# Side-chain changes in a minibinder against a DUF4274 protein

The target, a DUF4274 domain-containing protein from Eubacteriales: MDKEKEKFIQQILYEKDIEEVLKVVQAINDPEMLYMYAYNYNWDNGFEIPKNIIFNDCCDLSTALMIFYSVDGYRYLQKKDEKNDSLKEWSVFIKELYNRILKNSFIKSNTKFVPPLNKVQIFKLKKVLGMEEHIFLEEIGSNDLNISL

The starting minibinder, 94 residues long: MDKLTVHFHANATTERWKKLVKFVMKVAKEGGSVDEIMKDKDLFEFPEKIQKKFRKAYEKVLKEVKDIDDEKEVEKHLHKSLRKARKELWKEED

Computed backbone of the complex, before any changes:
Amino acid sequence: MDKEKEKFIQQILYEKDIEEVLKVVQAINDPEMLYMYAYNYNWDNGFEIPKNIIFNDCCDLSTALMIFYSVDGYRYLQKKDEKNDSLKEWSVFIKELYNRILKNSFIKSNTKFVPPLNKVQIFKLKKVLGMEEHIFLEEIGSNDLNISL
Amino acid sequence: MDKLTVHFHANATTERWKKLVKFVMKVAKEGGSVDEIMKDKDLFEFPEKIQKKFRKAYEKVLKEVKDIDDEKEVEKHLHKSLRKARKELWKEED
Repeated sequence: MDKEKEKFIQQILYEKDIEEVLKVVQAINDPEMLYMYAYNYNWDNGFEIPKNIIFNDCCDLSTALMIFYSVDGYRYLQKKDEKNDSLKEWSVFIKELYNRILKNSFIKSNTKFVPPLNKVQIFKLKKVLGMEEHIFLEEIGSNDLNISL
Repeated sequence: MDKLTVHFHANATTERWKKLVKFVMKVAKEGGSVDEIMKDKDLFEFPEKIQKKFRKAYEKVLKEVKDIDDEKEVEKHLHKSLRKARKELWKEED
């Protein structure tokens, strides 16, 4: 792991104001940096920054899948038509991300992703998921960037 | 039981987050309890089960930051503790 990348990510996590963070996230051209930032993202800051991550051209599939599960993708996969007017921002975000993953809208890199699912959860999902949705259940990559900063 | 509700994140903004950090700092310095955080914040007017799951995370933060004067350092402690609690909630439901 590159120590300079870790220091940079810590600055945008803890030191920069949201306007600076948005500009920096939009300008990142390194898939590993996007993954590491998103892995450590404070979801109490809302969905504006995550929207900018998933629409950044260098956002890879591992980052997209990790974000998807970070916002309760397991629940979404079990019942995609669940109506919840009180969770409007979540519903809009996760539906867009789900569709972009299915449409293969993300690049692939070496970033490792392992679905955060136990055996019972995998069993339950296999009962309801179609073949095209197996992308949500697959392990990908080899470079483990799950580093708490 | 809901493992983690995106509802906390859906209602969260940077402005509310900063207010919460400052409030946690104040409670810690005054020797207050987690009940002051959980009771007085609109951010957590969600199901009691969700509030209970985060109680331990806030108790840990209050102990860790009682002698910390730097708001950004307190924010880091709170962020990390809440992140860990969220991940644990997802594991416990299955």

The target site combined aromatic and aliphatic residues (W43, F47, V71, L87, W90) with a polar loop (N42, D44, N45) and the acidic D72. Binder helix 1 lay against the nonpolar group, helix 2 met the loop, and helix 5 ran from target Y14 past Y39 to S70.

All structures and binding outcomes here were computed, and none was measured. Each design was compared with the template, meaning the best design up to that point.

## 1. K3H+H9W+D94N

K3H+H9W+D94N left predicted binding about level, and the template stayed. In binder helix 1, W9 kept histidine's packing on target W43 and F47 and also reached V71 and W90. The binder's terminal N94 lay against target Y74 and bonded to Q121 through its own backbone, while position 3 made no steady contact. Broader packing brought no net gain in this combination.

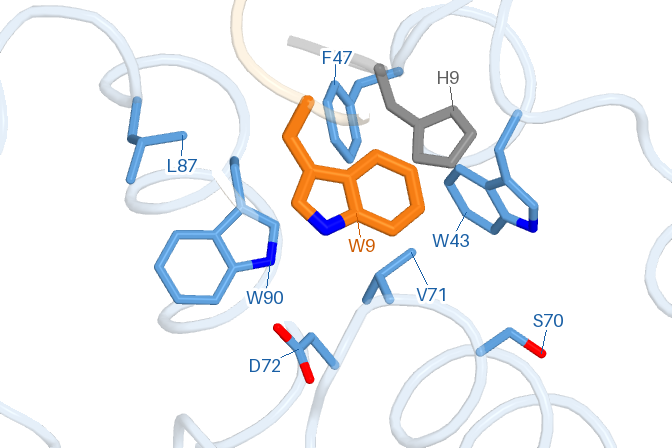
H9W near target W43, F47, V71 and W90, with the old side chain gray, the new one orange and target residues blue. Here and below, any dashes link polar atoms that lie close in one sampled model; some don't hold up in repeat predictions, and the text doesn't count them.

## 2. L4K+W17H

L4K+W17H gave a poorer predicted binder, with no reliable placement on the target. Binder W17, in helix 2, had rested on target N42 and D44, whereas L4 had no steady partner. Either the smaller ring or a new charge in helix 1 could have been responsible.

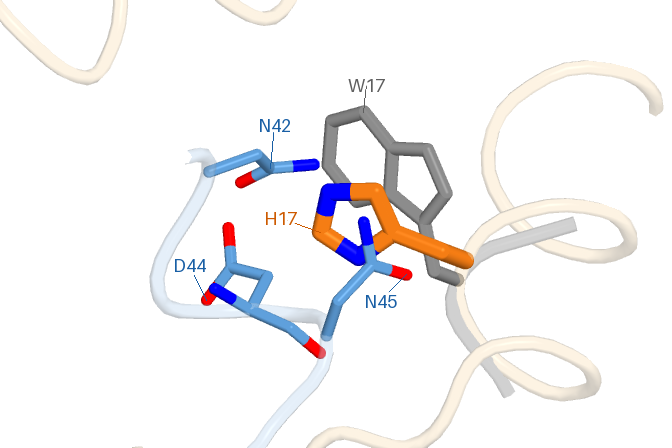
W17H overlaid on the template's pose, beside target N42, D44 and N45.

## 3. A12L+K87I

With A12L+K87I, the modelled interface deteriorated sharply, and the binding position became uncertain. Binder loop residue A12 had sat against target D44, where leucine may have been too bulky. In helix 5, isoleucine could not reproduce K87's hydrogen bond to target Y39.

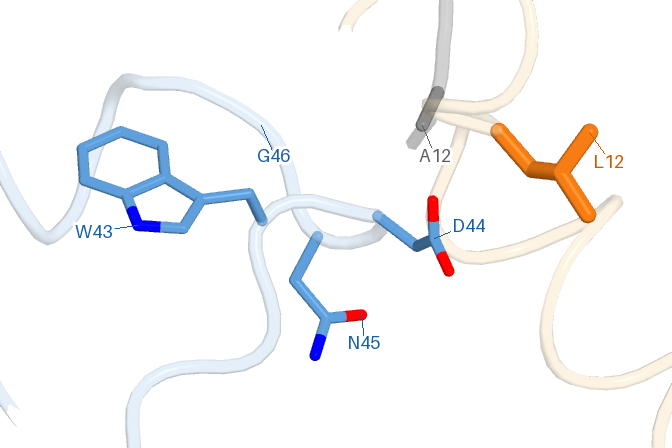
A12L beside target W43, D44, N45 and G46.

## 4. A12K+W17K

A12K+W17K underperformed badly in silico and yielded no trustworthy complex. Both original binder residues had touched target D44. Lysines might seem natural partners for that acid, but any attraction apparently failed to replace the fit of a small methyl group and a flat ring.

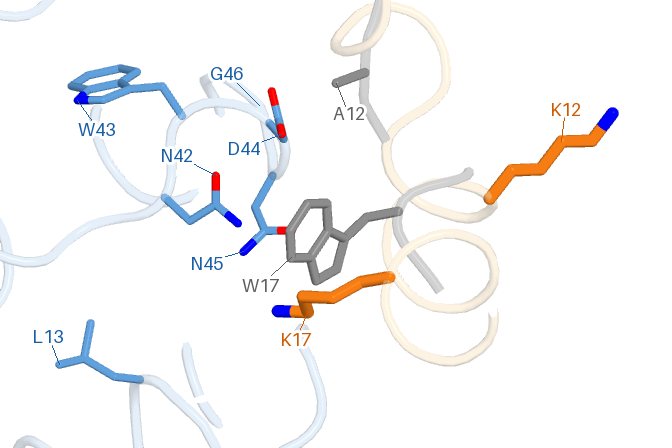
W17K and A12K around target N42, W43, D44 and N45.

## 5. A10N+R86F

A10N+R86F was expected to hurt binding greatly. Binder A10 had only grazed target F47, L87, E89 and W90, and binder R86 had scarcely reached target W43. With no dependable new pose, these faint contacts did not explain the loss.

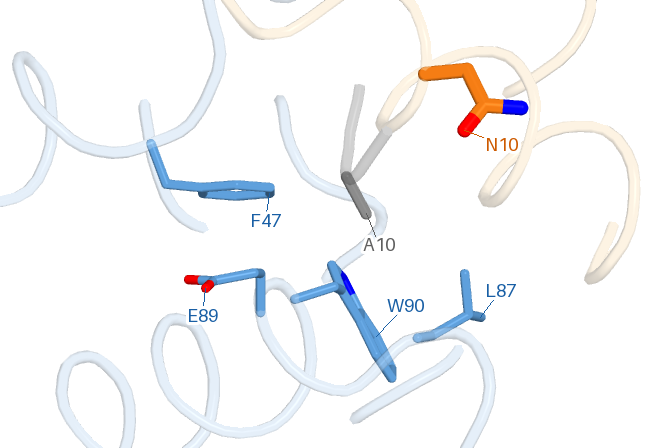
A10N superimposed on the template's pose, near target F47, L87, E89 and W90.

## 6. T14I+W17S

T14I+W17S made a much poorer predicted binder that could not be placed with confidence. In binder helix 2, isoleucine lacked the hydroxyl suited to T14's hydrogen bond with target N45, and serine offered little of the surface W17 had laid on target N42 and D44.

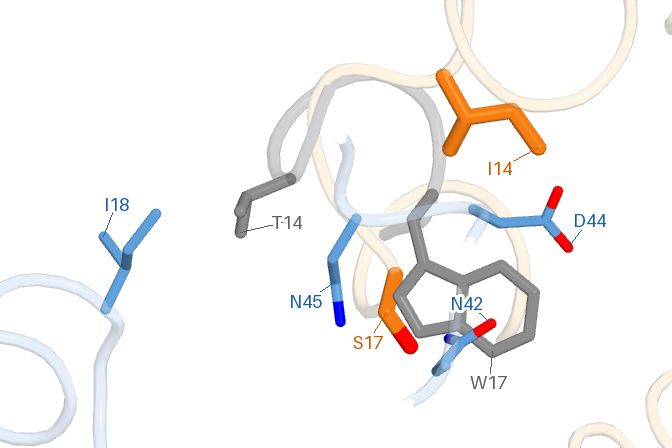
T14I and W17S overlaid on the template's pose, by target N42, D44 and N45.

## 7. K41E+R86K

K41E+R86K underperformed in silico, leaving the pose unresolved. Binder K41, in helix 3, had no steady target contact, and R86 only brushed target W43. The changes made the binder more negative, perhaps unhelpful against an acidic site, but the contacts gave no clear cause.

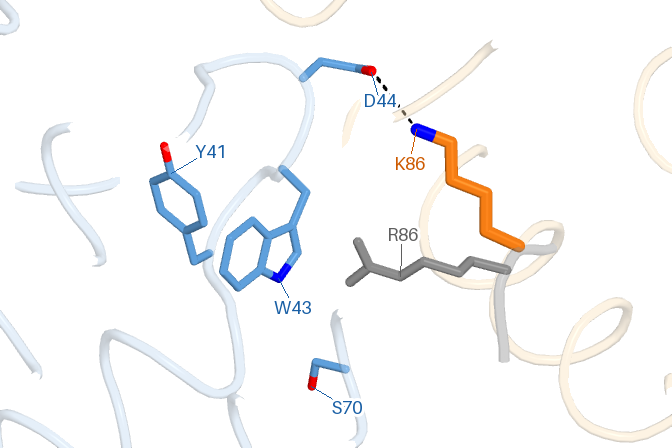
R86K near target Y41, W43, D44 and S70.

## 8. H9Q+R83E

The modelled interface deteriorated severely with H9Q+R83E, and no convincing pose emerged. Glutamine removed the binder ring that had met target W43 and F47. In helix 5, glutamate reversed the charge of R83 and could not donate its hydrogen bonds to target N40.

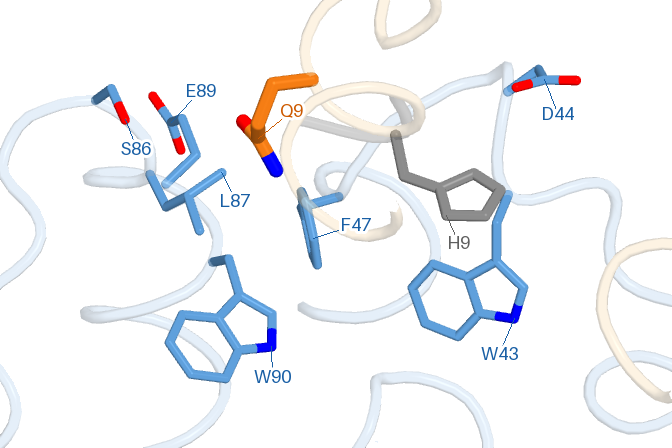
H9Q laid onto the template's pose, among target W43, F47, L87 and W90.

## 9. R86K+W90R

R86K+W90R produced a far better predicted binder and became the template. In helix 5, K86 formed a salt bridge with target D44. Binder W90 had packed on target Y69 and S70; its replacement, R90, formed a salt bridge with target D72 and hydrogen bonds to the S70 backbone and, through its own backbone, Q121. Binder H9 also gained a bond to target D72.

Pairing with the target's acids plausibly drove the gain. R86K had also appeared in the poorer design 7, however, and neither change was tested alone.

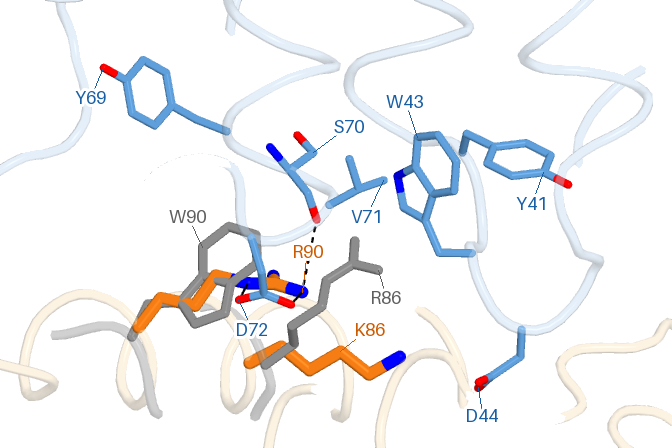
W90R and R86K with target D44, Y69, S70 and D72.

## 10. T14P+E93Y

T14P+E93Y improved the modelled interface, and both changes were carried forward. Binder E93 had held a negative charge near target D72. Tyrosine replaced that likely repulsion with a hydrogen bond and packed against target D72, Y74 and R75. At the start of binder helix 2, where proline is often tolerated, P14 traded a hydrogen bond to target N45 for packing.

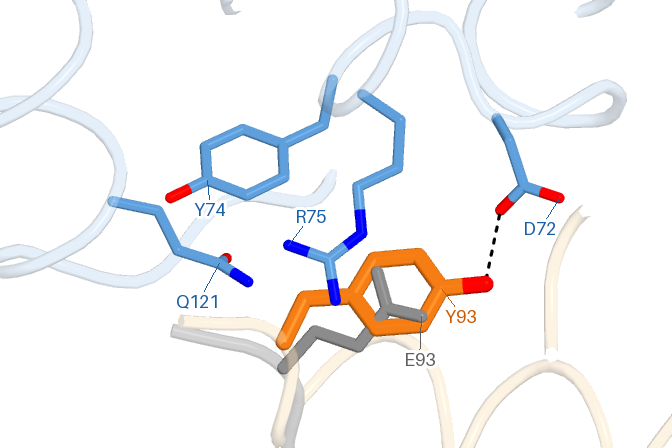
E93Y among target D72, Y74, R75 and Q121.

## 11. M1L+K86N

M1L+K86N fell far below the new template in silico, without a reliable pose. Neutral asparagine could not sustain binder K86's salt bridge to target D44. Branched leucine may also have fitted less well where the flexible M1 had lain against target E82, L87 and W90.

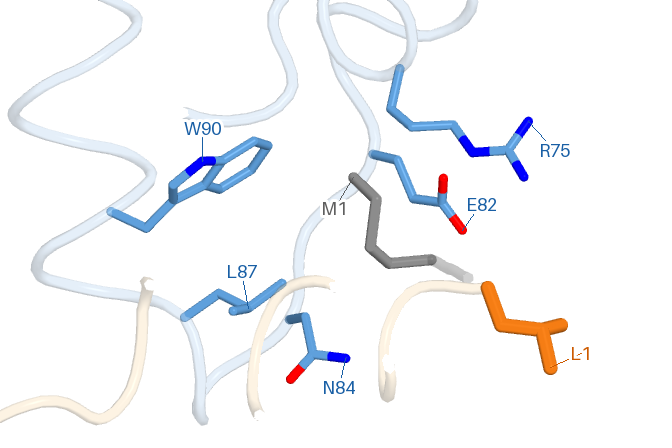
M1L overlaid on the template's pose, near target E82, L87 and W90.

## 12. H9Y+A10G+Y93L

H9Y+A10G+Y93L was a much poorer predicted binder. Binder Y9 packed more widely than histidine, but bonded to the target's S70 backbone instead of D72. Binder G10 barely reached target S86, on which alanine had rested, and L93 kept none of tyrosine's contacts. Although binder T5 gained a bond to target D72, the disrupted network around that acid may have outweighed the additions.

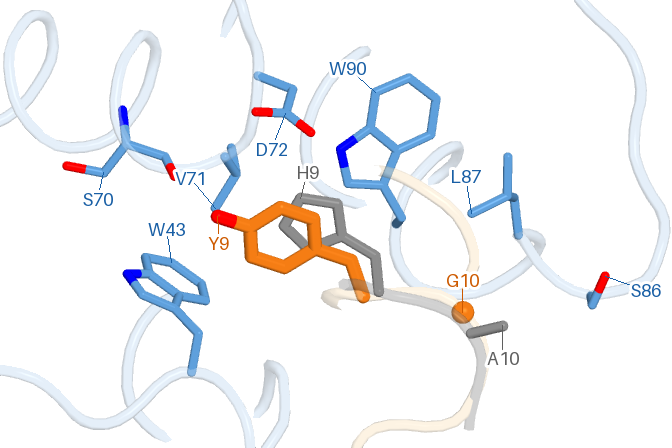
H9Y and A10G with target W43, S70, D72, S86 and W90.

## 13. V6F+R90K

V6F+R90K was expected to hurt binding substantially. In helix 1, F6 retained contact with target L87 and added S86. Binder K90 kept the salt bridge to target D72 and the bond to S70, but lost the D72 packing and the Q121 bond. Binder T5 also lost contact with target W90. Arginine's shape may have mattered beyond its charge, or phenylalanine may have displaced helix 1.

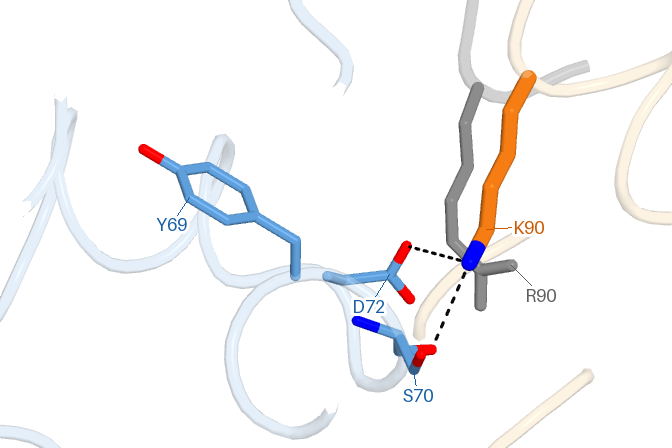
R90K beside target Y69, S70 and D72.

## 14. W17H+K72L+K91L

W17H+K72L+K91L outperformed the template in silico and replaced it. In helix 5, L72 packed on target Y14, which lysine had only skimmed, and L91 added packing on target L117 while keeping its backbone bond to N118. Both leucines thus met surfaces suited to nonpolar side chains. Binder H17 stayed against target D44 and hydrogen-bonded to N42. Since W17H had also featured in the poorer design 2, its own contribution was unclear.

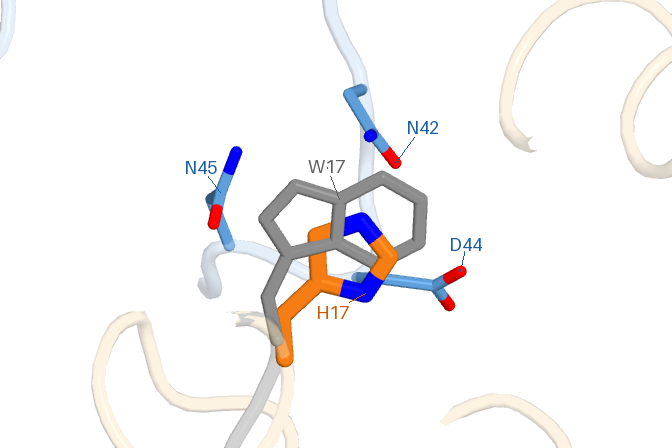
W17H next to target N42, D44 and N45.

## 15. H17W+R83K

H17W+R83K made little difference to predicted binding and was not kept. Binder W17 again packed on target N42 and D44, without histidine's hydrogen bond. Binder K83 held the bond to the target's Y39 backbone but lost arginine's Y39 packing and S148 bond. Both positions appeared to allow some latitude.

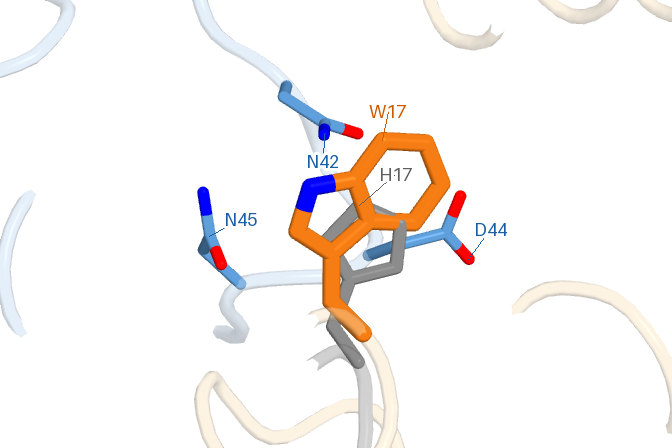
H17W against target N42, D44 and N45.

## 16. K76N+R90K

After K76N+R90K, the modelled interface deteriorated drastically, and the binder had no settled placement. Asparagine shortened the helix 5 side chain that had leaned on target Y14. Lysine again replaced the arginine at target D72, reinforcing suspicion of R90K without isolating it.

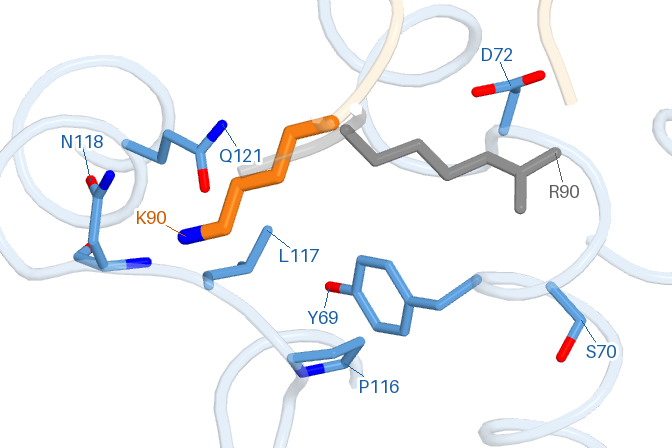
R90K superimposed on the template's pose, near target S70, D72 and Q121.

## 17. D2G+K76L

D2G+K76L underperformed heavily in silico and gave no credible pose. Glycine removed binder D2's salt bridge with target R75 and probably loosened the N-terminus. Leucine might not have matched the reach of binder K76 across target Y14.

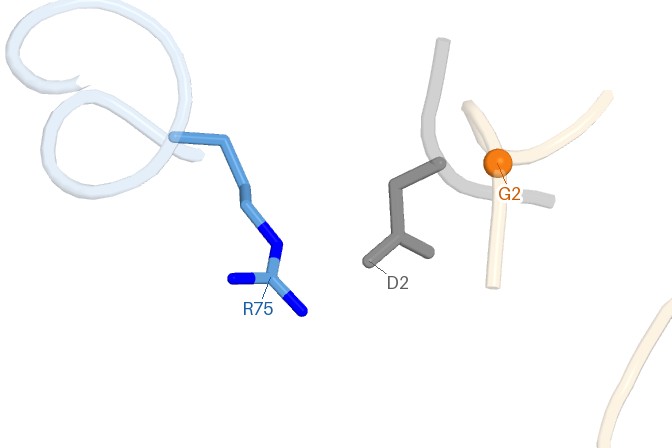
D2G laid onto the template's pose, beside target R75.

## 18. M1N+H9A

M1N+H9A was a far poorer predicted binder, with its orientation left uncertain. Binder M1 and H9 had together covered target F47, V71, L87 and W90, and H9 had bonded to target D72. The shorter replacements probably left that surface less well covered, and alanine could not supply the bond.

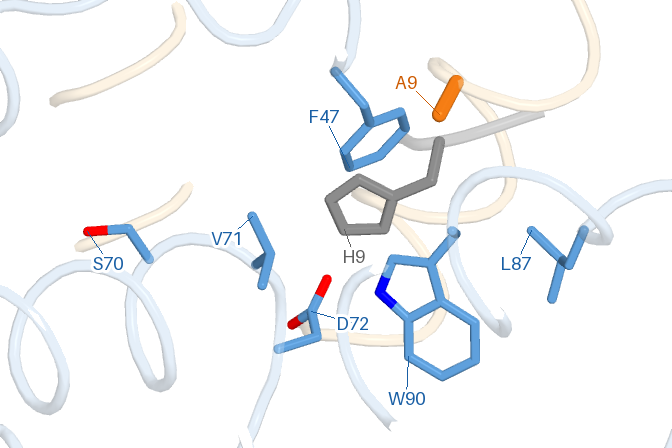
H9A overlaid on the template's pose, among target F47, V71, D72 and W90.

## The resulting design and what the target favored

Design 14 was the best overall, a far better predicted binder than the start, carrying T14P+W17H+K72L+R86K+W90R+K91L+E93Y.

Its sequence: MDKLTVHFHANATPERHKKLVKFVMKVAKEGGSVDEIMKDKDLFEFPEKIQKKFRKAYEKVLKEVKDIDDELEVEKHLHKSLRKAKKELRLEYD

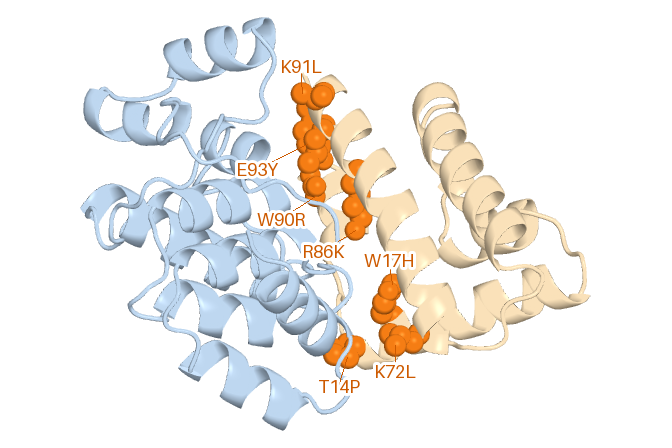
The final complex, with the target pale blue, the binder pale orange and side chains that differ from the start as orange spheres.

Because changes came in groups, preferences at single positions remained inferences. Above all, the predictions favored complementing the target's acids: binder K86 opposite D44, and binder R90, Y93 and H9 around D72, combining positive charge, flat surfaces and hydrogen bonds. They also favored nonpolar cover, with binder M1 and H9 on the patch around target W90, L72 and the long K76 chain on target Y14, and L91 on target L117.

Supporting positions included a small binder residue at 12, an acid at 2 facing target R75, and hydrogen-bond donors at 83 and 87 near target Y39. Binder position 17 accommodated histidine or tryptophan. The predictions disfavored designs with an acid at binder 83 or 93, lysine in place of R90, bulk at 12, or shortened side chains at 1 and 9.